The surface this antibody covered was mostly helical: a stretch where leucines alternated with polar and charged side chains, and a neighboring, greasier patch of valine, glycine, alanine and phenylalanine. It belonged to a bacterial ABM domain-containing protein.

The target sequence: MILVTTRMKVLSEKRLELSQTLTSLSDSTRMEKGCQSCDFCQSIEDENQLFLLEEWDTRENLMTHLKSEHFKVLLGAMNFLQEPYKRMFHTVFYPKGMGKISAGNKRQNLIRLSSNL

The starting antibody Fv: VH: EVQLVESGGGLVQPGRSLRLSCAASGFTLSSYEMHWARQVPGKGLEWVSGILPLTGYIEYADSVKGRFAMSRDNAKNSLYLEMNSLRTEDTALYYCAKRLFSFTVRTYVALDVWGQGTTVTVSS VL: DIQMTQSPSSLSASVGDRVTITCRASQSILRGLSWYQQKPGKAPKLLINSASNLQSGVPPWFSGSGSGTDFTLTISSLQPEDFATYYCQQGKALPLTFGQGTKVEIK

A model of the two together, with the target as the first chain:
């Protein structure tokens, strides 16, 4: 499972517009093959601090999303931030004893993938 | 007061073109997701197209894709629908509408402001 | 596309009656249902968003309930101004889709 986090600090005068755009794009993203969840979040402490939290089942399905028209629209919207967005990709595993892990006796490796796209 | 006013409807022959306008007052049209919908007598309400703020990304209903072109003029606070290759099934009362959005009402698309509509009749 | 099936297509009622209109989605729309009122010659008016949230200025005898696929609009005591056609609309996914409408008529 791949967790994608996108941190965005929006210009105050574009907060309404970006929030609508992110809400609509999140709705579309949830419908895509392999999307397990997609949540648009706003910090209570800073109304301009926005987050997009996504869970994808496979790398292949995520890569298809990253080539999609909706993702291109998201990238275009990133021109309305106070600073460049930060997107991180994380390979996520269940902790031992918190879920079922079929990998057996192999040492678990948490792989952090970080990129700006 | 928040208002939307459609204009540009009329009687046209199949295969012709028509351009609808929607003038907004009391709010900045480009700050909101905006939609066109139509009402066909006997068939009810049908979504036609929508435009996002910022990027101006547009989605169309399959029935009009490739024939209709939605646009926005921020300086005139106006929304447009260019309808090409009109068919008799495009006969309807056309509305523009504004998405309801706030930081507490933002998850689902609901249309809180509608114009009175403009009638398009496509017949030979 | 998500189909919305509304019932009944029409009903006759008297002032003071309790009126119930149902709307069913072809797949789960969570709470993504809106209700509109439309009077002859007028545009639709948003009554309820997100299944149960009354719009400002909507009388308190209107209520909405439901989630998933089954939704209900209730008019607890029908008033003379409430004779109209009512539409449900799903707003979870594009294309936005509407029910066929329910005409509420004077008995």
């Amino acid at each position: 499972m791949i967790l994608v986090t996108t941190r965005m600090k929006v210009l105050s005068e574009k907060r309404l517009e970006l929030s609508q755009t992110l809400t609509s794009l999140s709705d579309s993203t949830r419908m895509e093959k392999g999307c397990q969840s997609c949540d648009f979040c706003q910090s209570i402490e800073d109304e301009n601090q926005l987050f997009l939290l996504e869970e994808w089942d496979t790398r292949e399905n995520l890569m298809t999303h990253l080539k999609s028209e909706h993702f291109k629209v998201l990238l275009g919207a990133m021109n309305f931030l106070q600073e460049p967005y930060k997107r991180m990709f994380h390979t996520v595993f269940y902790p031992k004893g918190m879920g079922k892990i079929s990998a057996g006796n192999k040492r678990q490796n948490l792989i952090r993938l970080s990129s700006n796209l | 007061e928040v208002q939307l006013v459609e204009s540009g409807g009329g009687l046209v022959q199949p295969g012709r073109s028509l351009r609808l306008s929607c003038a907004a007052s009391g709010f900045t049209l480009s700050s909101y997701e905006m939609h066109w919908a139509r009402q066909v007598p006997g068939k009810g309400l049908e979504w036609v197209s929508g435009i996002l703020p910022l990027t101006g990304y547009i989605e169309y209903a399959d029935s009009v894709k490739g024939r209709f072109a939605m646009s926005r003029d921020n300086a005139k606070n106006s929304l447009y629908l260019e309808m090409n290759s009109l068919r008799t099934e495009d006969t309807a009362l056309y509305y523009c509408a504004k998405r309801l959005f706030s930081f507490t009402v933002r998850t689902y698309v609901a249309l809180d402001v509608w114009g009175q509509g403009t009638t398009v009749t496509v017949s030979s | 596309d998500i189909q919305m099936t509304q019932s009944p297509s029409s009903l006759s009622a008297s002032v003071g009656d309790r009126v119930t209109i149902t709307c069913r989605a072809s797949q789960s729309i969570l709470r993504g249902l809106s209700w509109y009122q439309q009077k002859p010659g007028k545009a639709p008016k948003l009554l309820i968003n997100s299944a149960s949230n009354l719009q400002s200025g909507v009388p308190p005898w209107f209520s909405g309930s439901g989630s998933g696929t089954d939704f209900t609009l209730t008019i607890s005591s029908l008033q003379p101004e409430d004779f109209a056609t009512y539409y449900c609309q799903q707003g979870k996914a594009l294309p936005l889709t509407f029910g066929q409408g329910t005409k509420v008529e004077i008995k």

Every structure and binding outcome here came from computation, with nothing measured. Antibody residues carry H: or L: for the heavy or light chain, numbered sequentially along each, and target residues have no prefix.

The first design, H:L52F/H:E59D, had far weaker predicted binding than the start. H:L52 had grazed T21, S24 and V73, while H:E59 had hydrogen-bonded to H70. The variant could not be placed reliably. The ring may have crowded the site, or the shorter acid fallen short of the histidine.

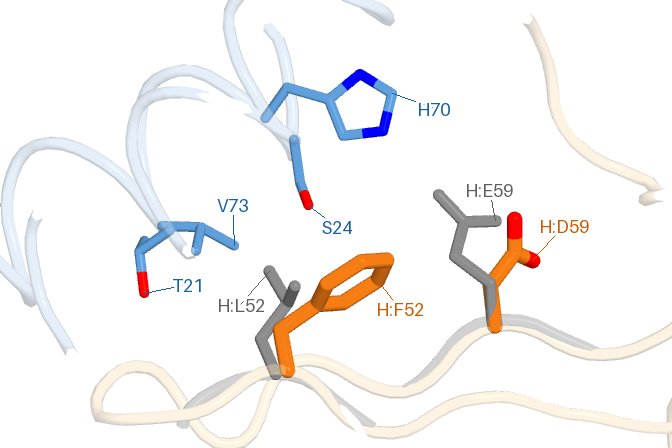
H:L52F/H:E59D on the earlier pose, with old side chains gray, new ones orange, and target T21, S24, H70 and V73 blue. Only one of the repeated predictions is pictured each time, with dashes for its possible hydrogen bonds; some don't hold up in repeat predictions, and the text doesn't count them.

H:Y32E/H:T55V/H:F103M was heavily disfavored by the calculation. H:Y32 had rested on L16 and H:T55 on V73 and A77, with H:F103 brushing the area around R15. No dependable complex emerged. Putting a charge against a leucine was one plausible cost among the three substitutions.

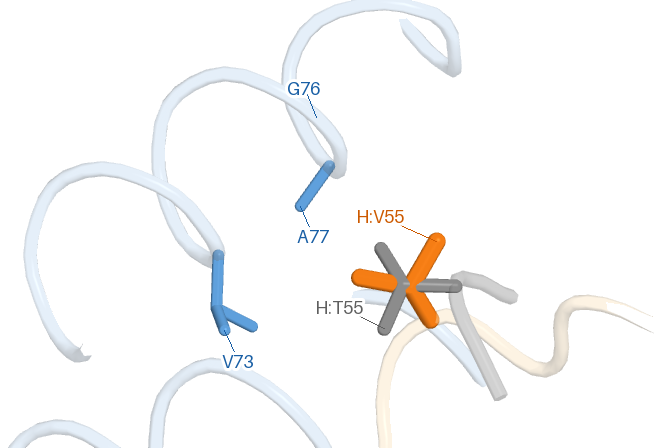
H:T55V beside target V73, G76 and A77.

With H:S31G/H:F101Y, predicted affinity was much lower. H:S31 had hydrogen-bonded to E17, and H:F101, in CDR-H3, had lain across L16, S19 and Q20. One hydroxyl was removed and another added to a packed ring, but without a trustworthy pose neither could be blamed.

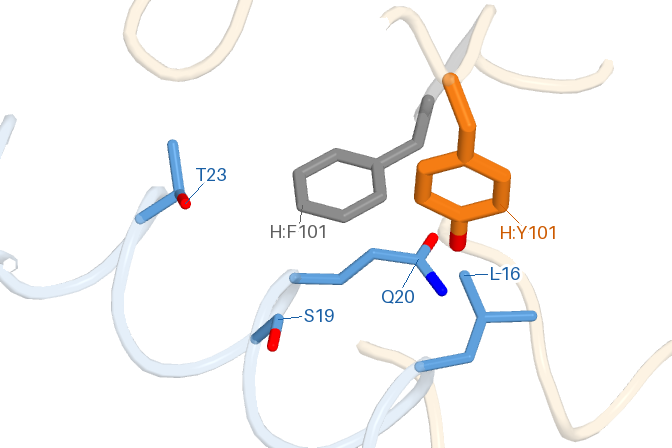
H:F101Y on the earlier pose, with target L16, S19, Q20 and T23.

H:S31Q/H:E33Q/H:T107N gave stronger predicted binding and became the current lead. In CDR-H1, H:Q31 still packed against E17, and both glutamines kept backbone hydrogen bonds with Q20. Yet the hydrogen bond to E17 disappeared, as did those from H:E33 and H:R99 to S24, and H:N107 lost threonine's faint touch on T23 and D27. These contacts did not explain the gain.

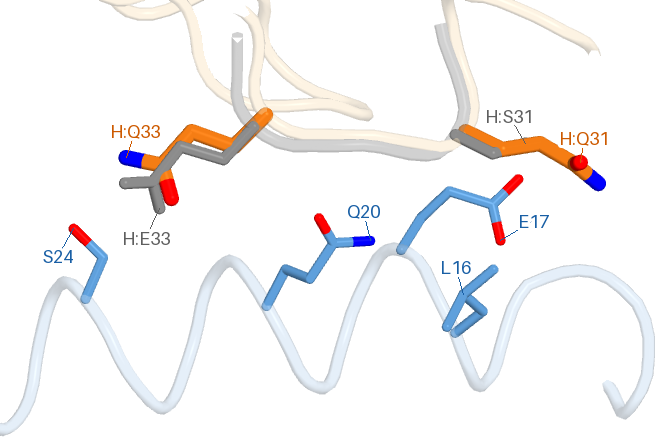
H:S31Q/H:E33Q with target L16, E17, Q20 and S24.

H:L54R, in CDR-H2, left predicted binding far weaker than the current lead's. The leucine had nestled against E17, L18 and F80, and the variant had no reliable placement. That largely hydrophobic spot probably could not accommodate a long, charged side chain, even with a glutamate nearby.

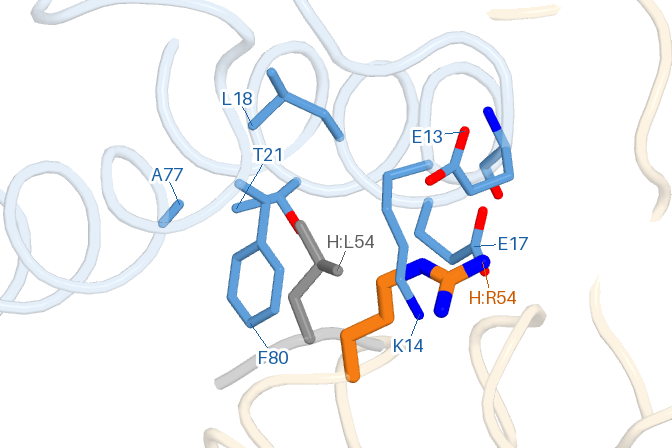
H:L54R on the earlier pose, near target E17, L18 and F80.

The calculation disfavored H:Q31S/H:T55I/L:Q55E. Serine restored the hydrogen bond to E17, but H:I55 held only V73 and A77, losing G76, and H:F103 came away from R15. Neither L:Q55 nor L:E55 steadily engaged the target. The recovered bond apparently did not make up for the other changes.

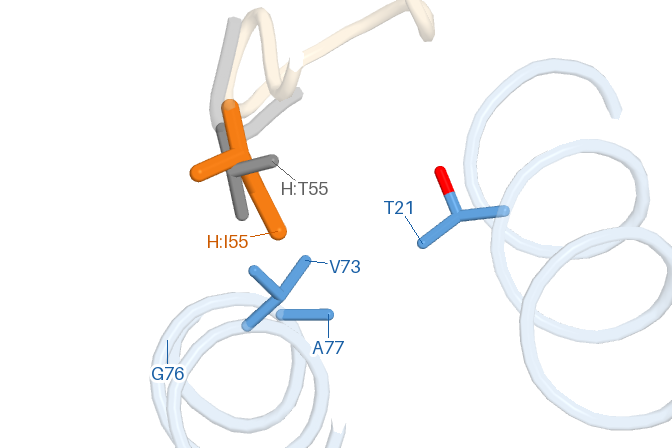
H:T55I with target T21, V73, G76 and A77.

H:S30T left predicted affinity essentially unchanged and was not kept. Serine and threonine both just skimmed E17, so the extra methyl seemed to have little to engage.

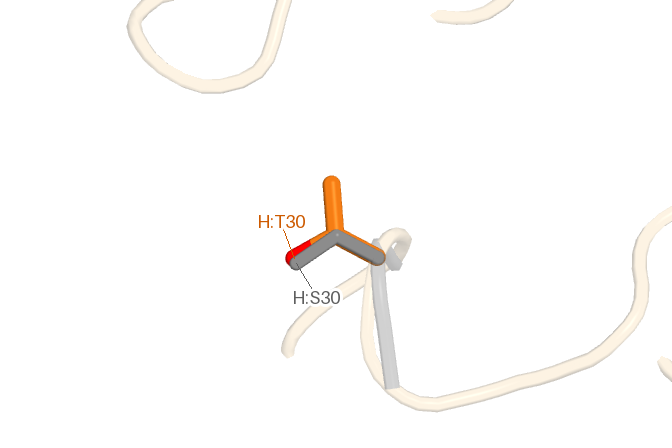
The H:S30T substitution in close-up.

At the same position, H:S30N lowered predicted affinity. Asparagine also only skimmed E17, while H:T55, in another loop, lost its packing on G76. The cost may therefore have been indirect.

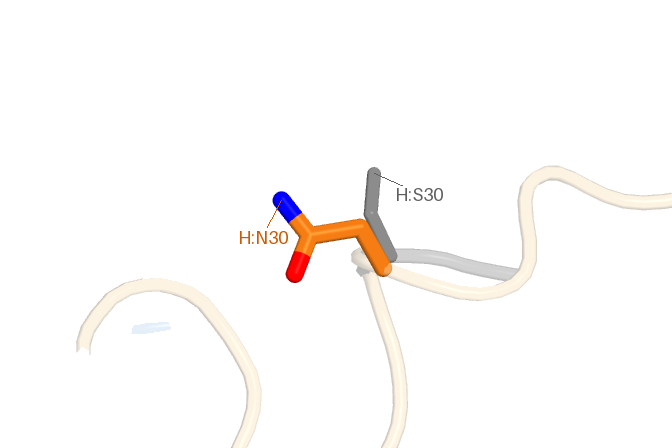
The H:S30N substitution in close-up.

Predicted binding was far weaker for H:F101H/H:R106Q/L:K92R. H:F101 had covered L16, S19 and Q20, H:R106 had hydrogen-bonded to Q42, and L:K92 had lightly touched D27 and M31. The new arrangement was uncertain, though a smaller, more polar ring plausibly suited L16 less well.

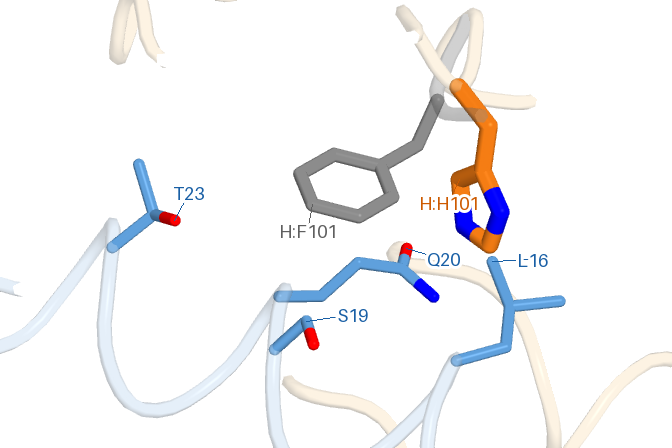
H:F101H on the earlier pose, with target L16, S19, Q20 and T23.

H:Q33I/L:A93G was favored by the calculation and carried forward as the current lead. H:I33 kept the backbone hydrogen bond with Q20 and now packed against that residue too, while L:G93 came just within reach of M31. Elsewhere, H:Q31 and H:F103 settled onto L16 and H:R99 formed a salt bridge with D27, although H:P53 lost Q20 and H:R106 lost its bond to Q42. Better nonpolar packing may have helped, but the two substitutions were never separated.

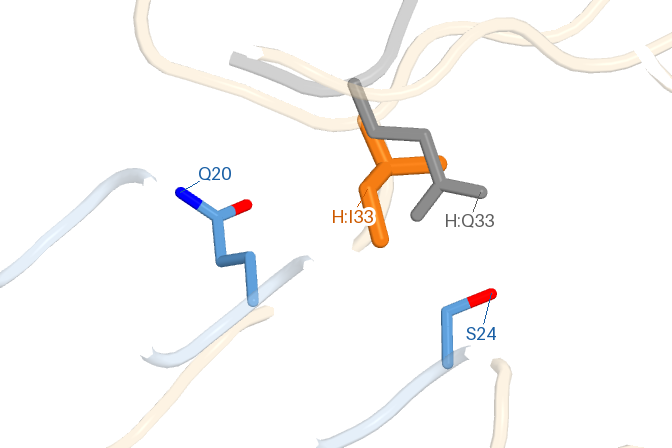
H:Q33I beside target Q20 and S24.

For H:L54K/H:R99N/H:F101Y, predicted affinity was much lower, and no convincing pose was found. The design put a charge where leucine had met K14, E17, L18 and F80, removed the arginine paired with D27, and added a hydroxyl to the ring over L16. Any of these could have contributed.

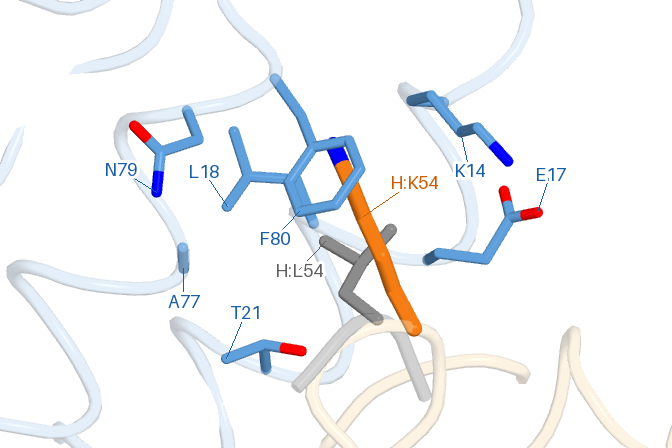
H:L54K on the earlier pose, near target K14, E17, L18 and F80.

The calculation was indifferent to L:L30Q, in CDR-L1, and the current lead stayed. Neither side chain made lasting contact with the target, which fitted that result.

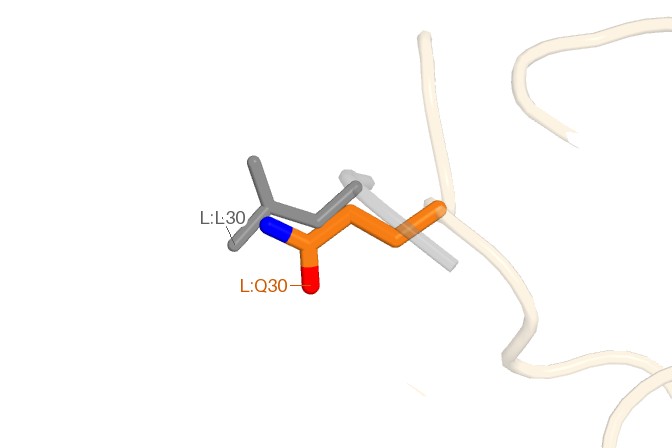
The L:L30Q substitution in close-up.

H:T55R/H:R99Y/H:R106H was strongly disfavored in the calculation. H:T55 had fitted against V73, G76 and A77, H:R99 had paired with D27, and H:R106 had sat near the like-charged R30. The variant's position was unresolved. Any relief of repulsion was perhaps outweighed by a bulky arginine on the small hydrophobic patch, or by the missing salt bridge.

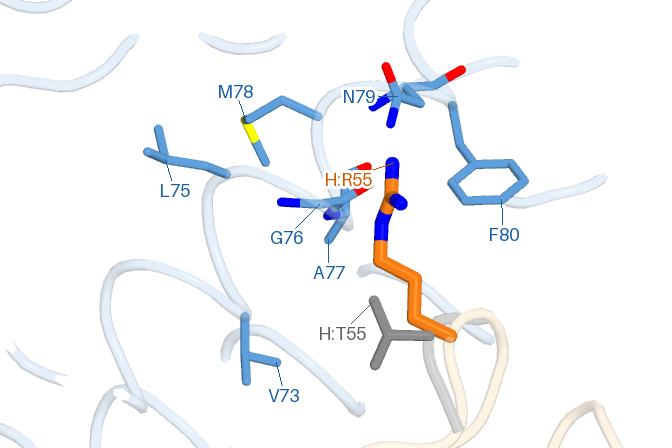
H:T55R on the earlier pose, near target V73, G76 and A77.

H:I33L/H:T55S/H:V109T made predicted binding far weaker. H:L33 kept the backbone bond with Q20 but lost the packing, and H:S55 retained only a glancing contact with V73. H:T109 brushed D27 as valine had. Although H:L52 gained packing on T21 and H:F101 on T23, the result suggested that exact side-chain shape mattered at H:33, H:55 or both.

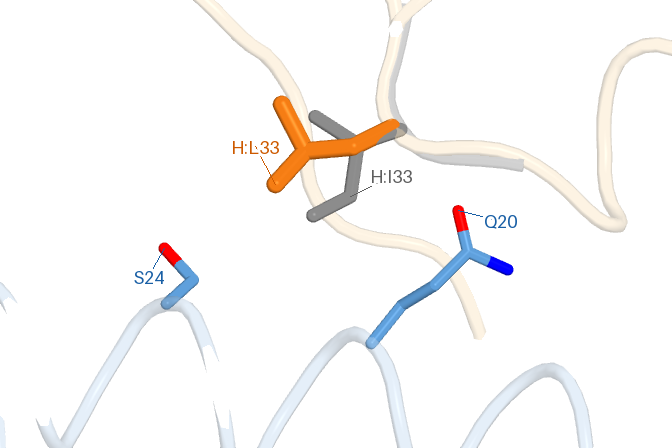
H:I33L beside target Q20 and S24.

On its own, H:F101R gave much lower predicted affinity. Arginine kept L16 but let go of S19 and Q20. H:I33 also lost its backbone bond with Q20, and H:F103 left R15 and L16, while H:R106 gained packing on R30. The flat, nonpolar ring seemed to have seated its neighbors as well as itself.

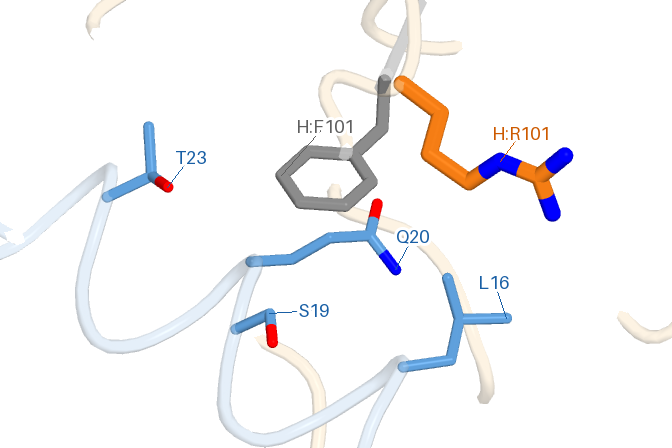
H:F101R with target L16, S19, Q20 and T23.

Predicted binding was weaker with H:I33Y/H:L52Y/H:V109H. H:Y33 kept its backbone bond but shifted its packing from Q20 to S24, H:Y52 spread over T21, S24, L25 and V73, and H:H109 grazed S24 and D27. H:R99 gained a hydrogen bond to S24, while H:Y57 lost its packing on H70. The larger rings may have won their contacts at the expense of better ones.

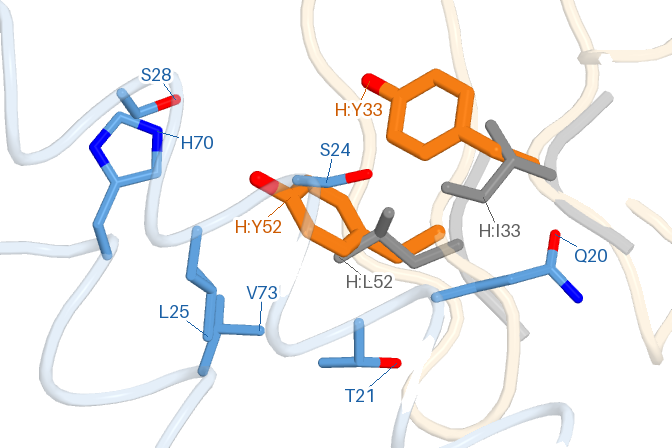
H:I33Y/H:L52Y among target Q20, T21, S24, L25, H70 and V73.

L:P95K, in CDR-L3, gave higher predicted affinity and became the current lead. Neither proline nor lysine steadily touched the target. However, L:K92 now packed on M31, L:G93 made a backbone hydrogen bond to D27, and H:L52 packed on T21. The H:R99 salt bridge to D27 disappeared, along with the close approach of H:R106 to R30. Replacing the rigid proline may have let the loop settle against the helix.

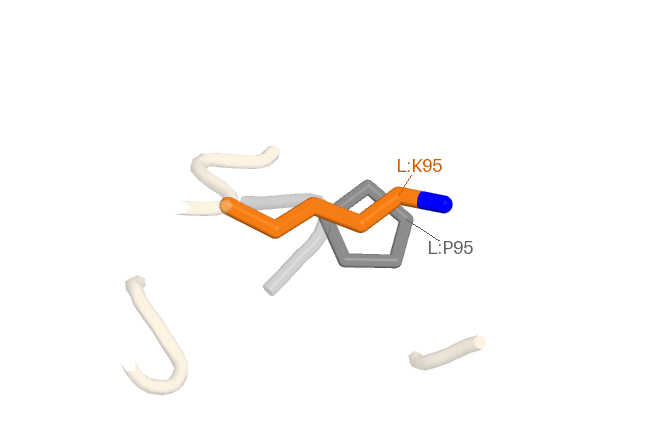
The L:P95K substitution in close-up.

That design was the best overall, with far stronger predicted binding than the start and a confidently modelled interface. It carried H:S31Q/H:E33I/H:T107N/L:A93G/L:P95K.

Its sequence: VH: EVQLVESGGGLVQPGRSLRLSCAASGFTLSQYIMHWARQVPGKGLEWVSGILPLTGYIEYADSVKGRFAMSRDNAKNSLYLEMNSLRTEDTALYYCAKRLFSFTVRNYVALDVWGQGTTVTVSS VL: DIQMTQSPSSLSASVGDRVTITCRASQSILRGLSWYQQKPGKAPKLLINSASNLQSGVPPWFSGSGSGTDFTLTISSLQPEDFATYYCQQGKGLKLTFGQGTKVEIK

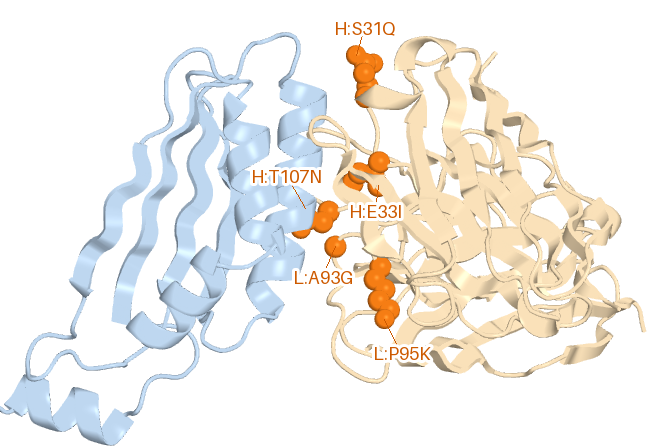
The final complex, with the target pale blue, the antibody pale orange, and side chains that differ from the start as orange spheres.

So what did this target want? The predictions favored closely fitted, mostly uncharged side chains along its helices. The clearest cases were an aromatic H:F101 over L16, S19 and Q20, and an aliphatic H:L54 against L18 and F80. H:Q31, H:Y32 and H:F103 also gathered around L16, while H:Y57 and the hydrogen-bonding H:E59 held H70. With less certainty, since those substitutions came in groups, the predictions favored beta-branched residues: isoleucine at H:33 against Q20, and threonine at H:55 against V73, G76 and A77. Backbone hydrogen bonds to Q20, T21 and D27 completed the interface, the last from a CDR-L3 without its proline.

The things to avoid were positive charge at H:54 or H:101 and, more tentatively, large rings at H:52 or departures from threonine at H:55. Individual side-chain hydrogen bonds and salt bridges were poor guides, since each design that became the current lead gave up at least one.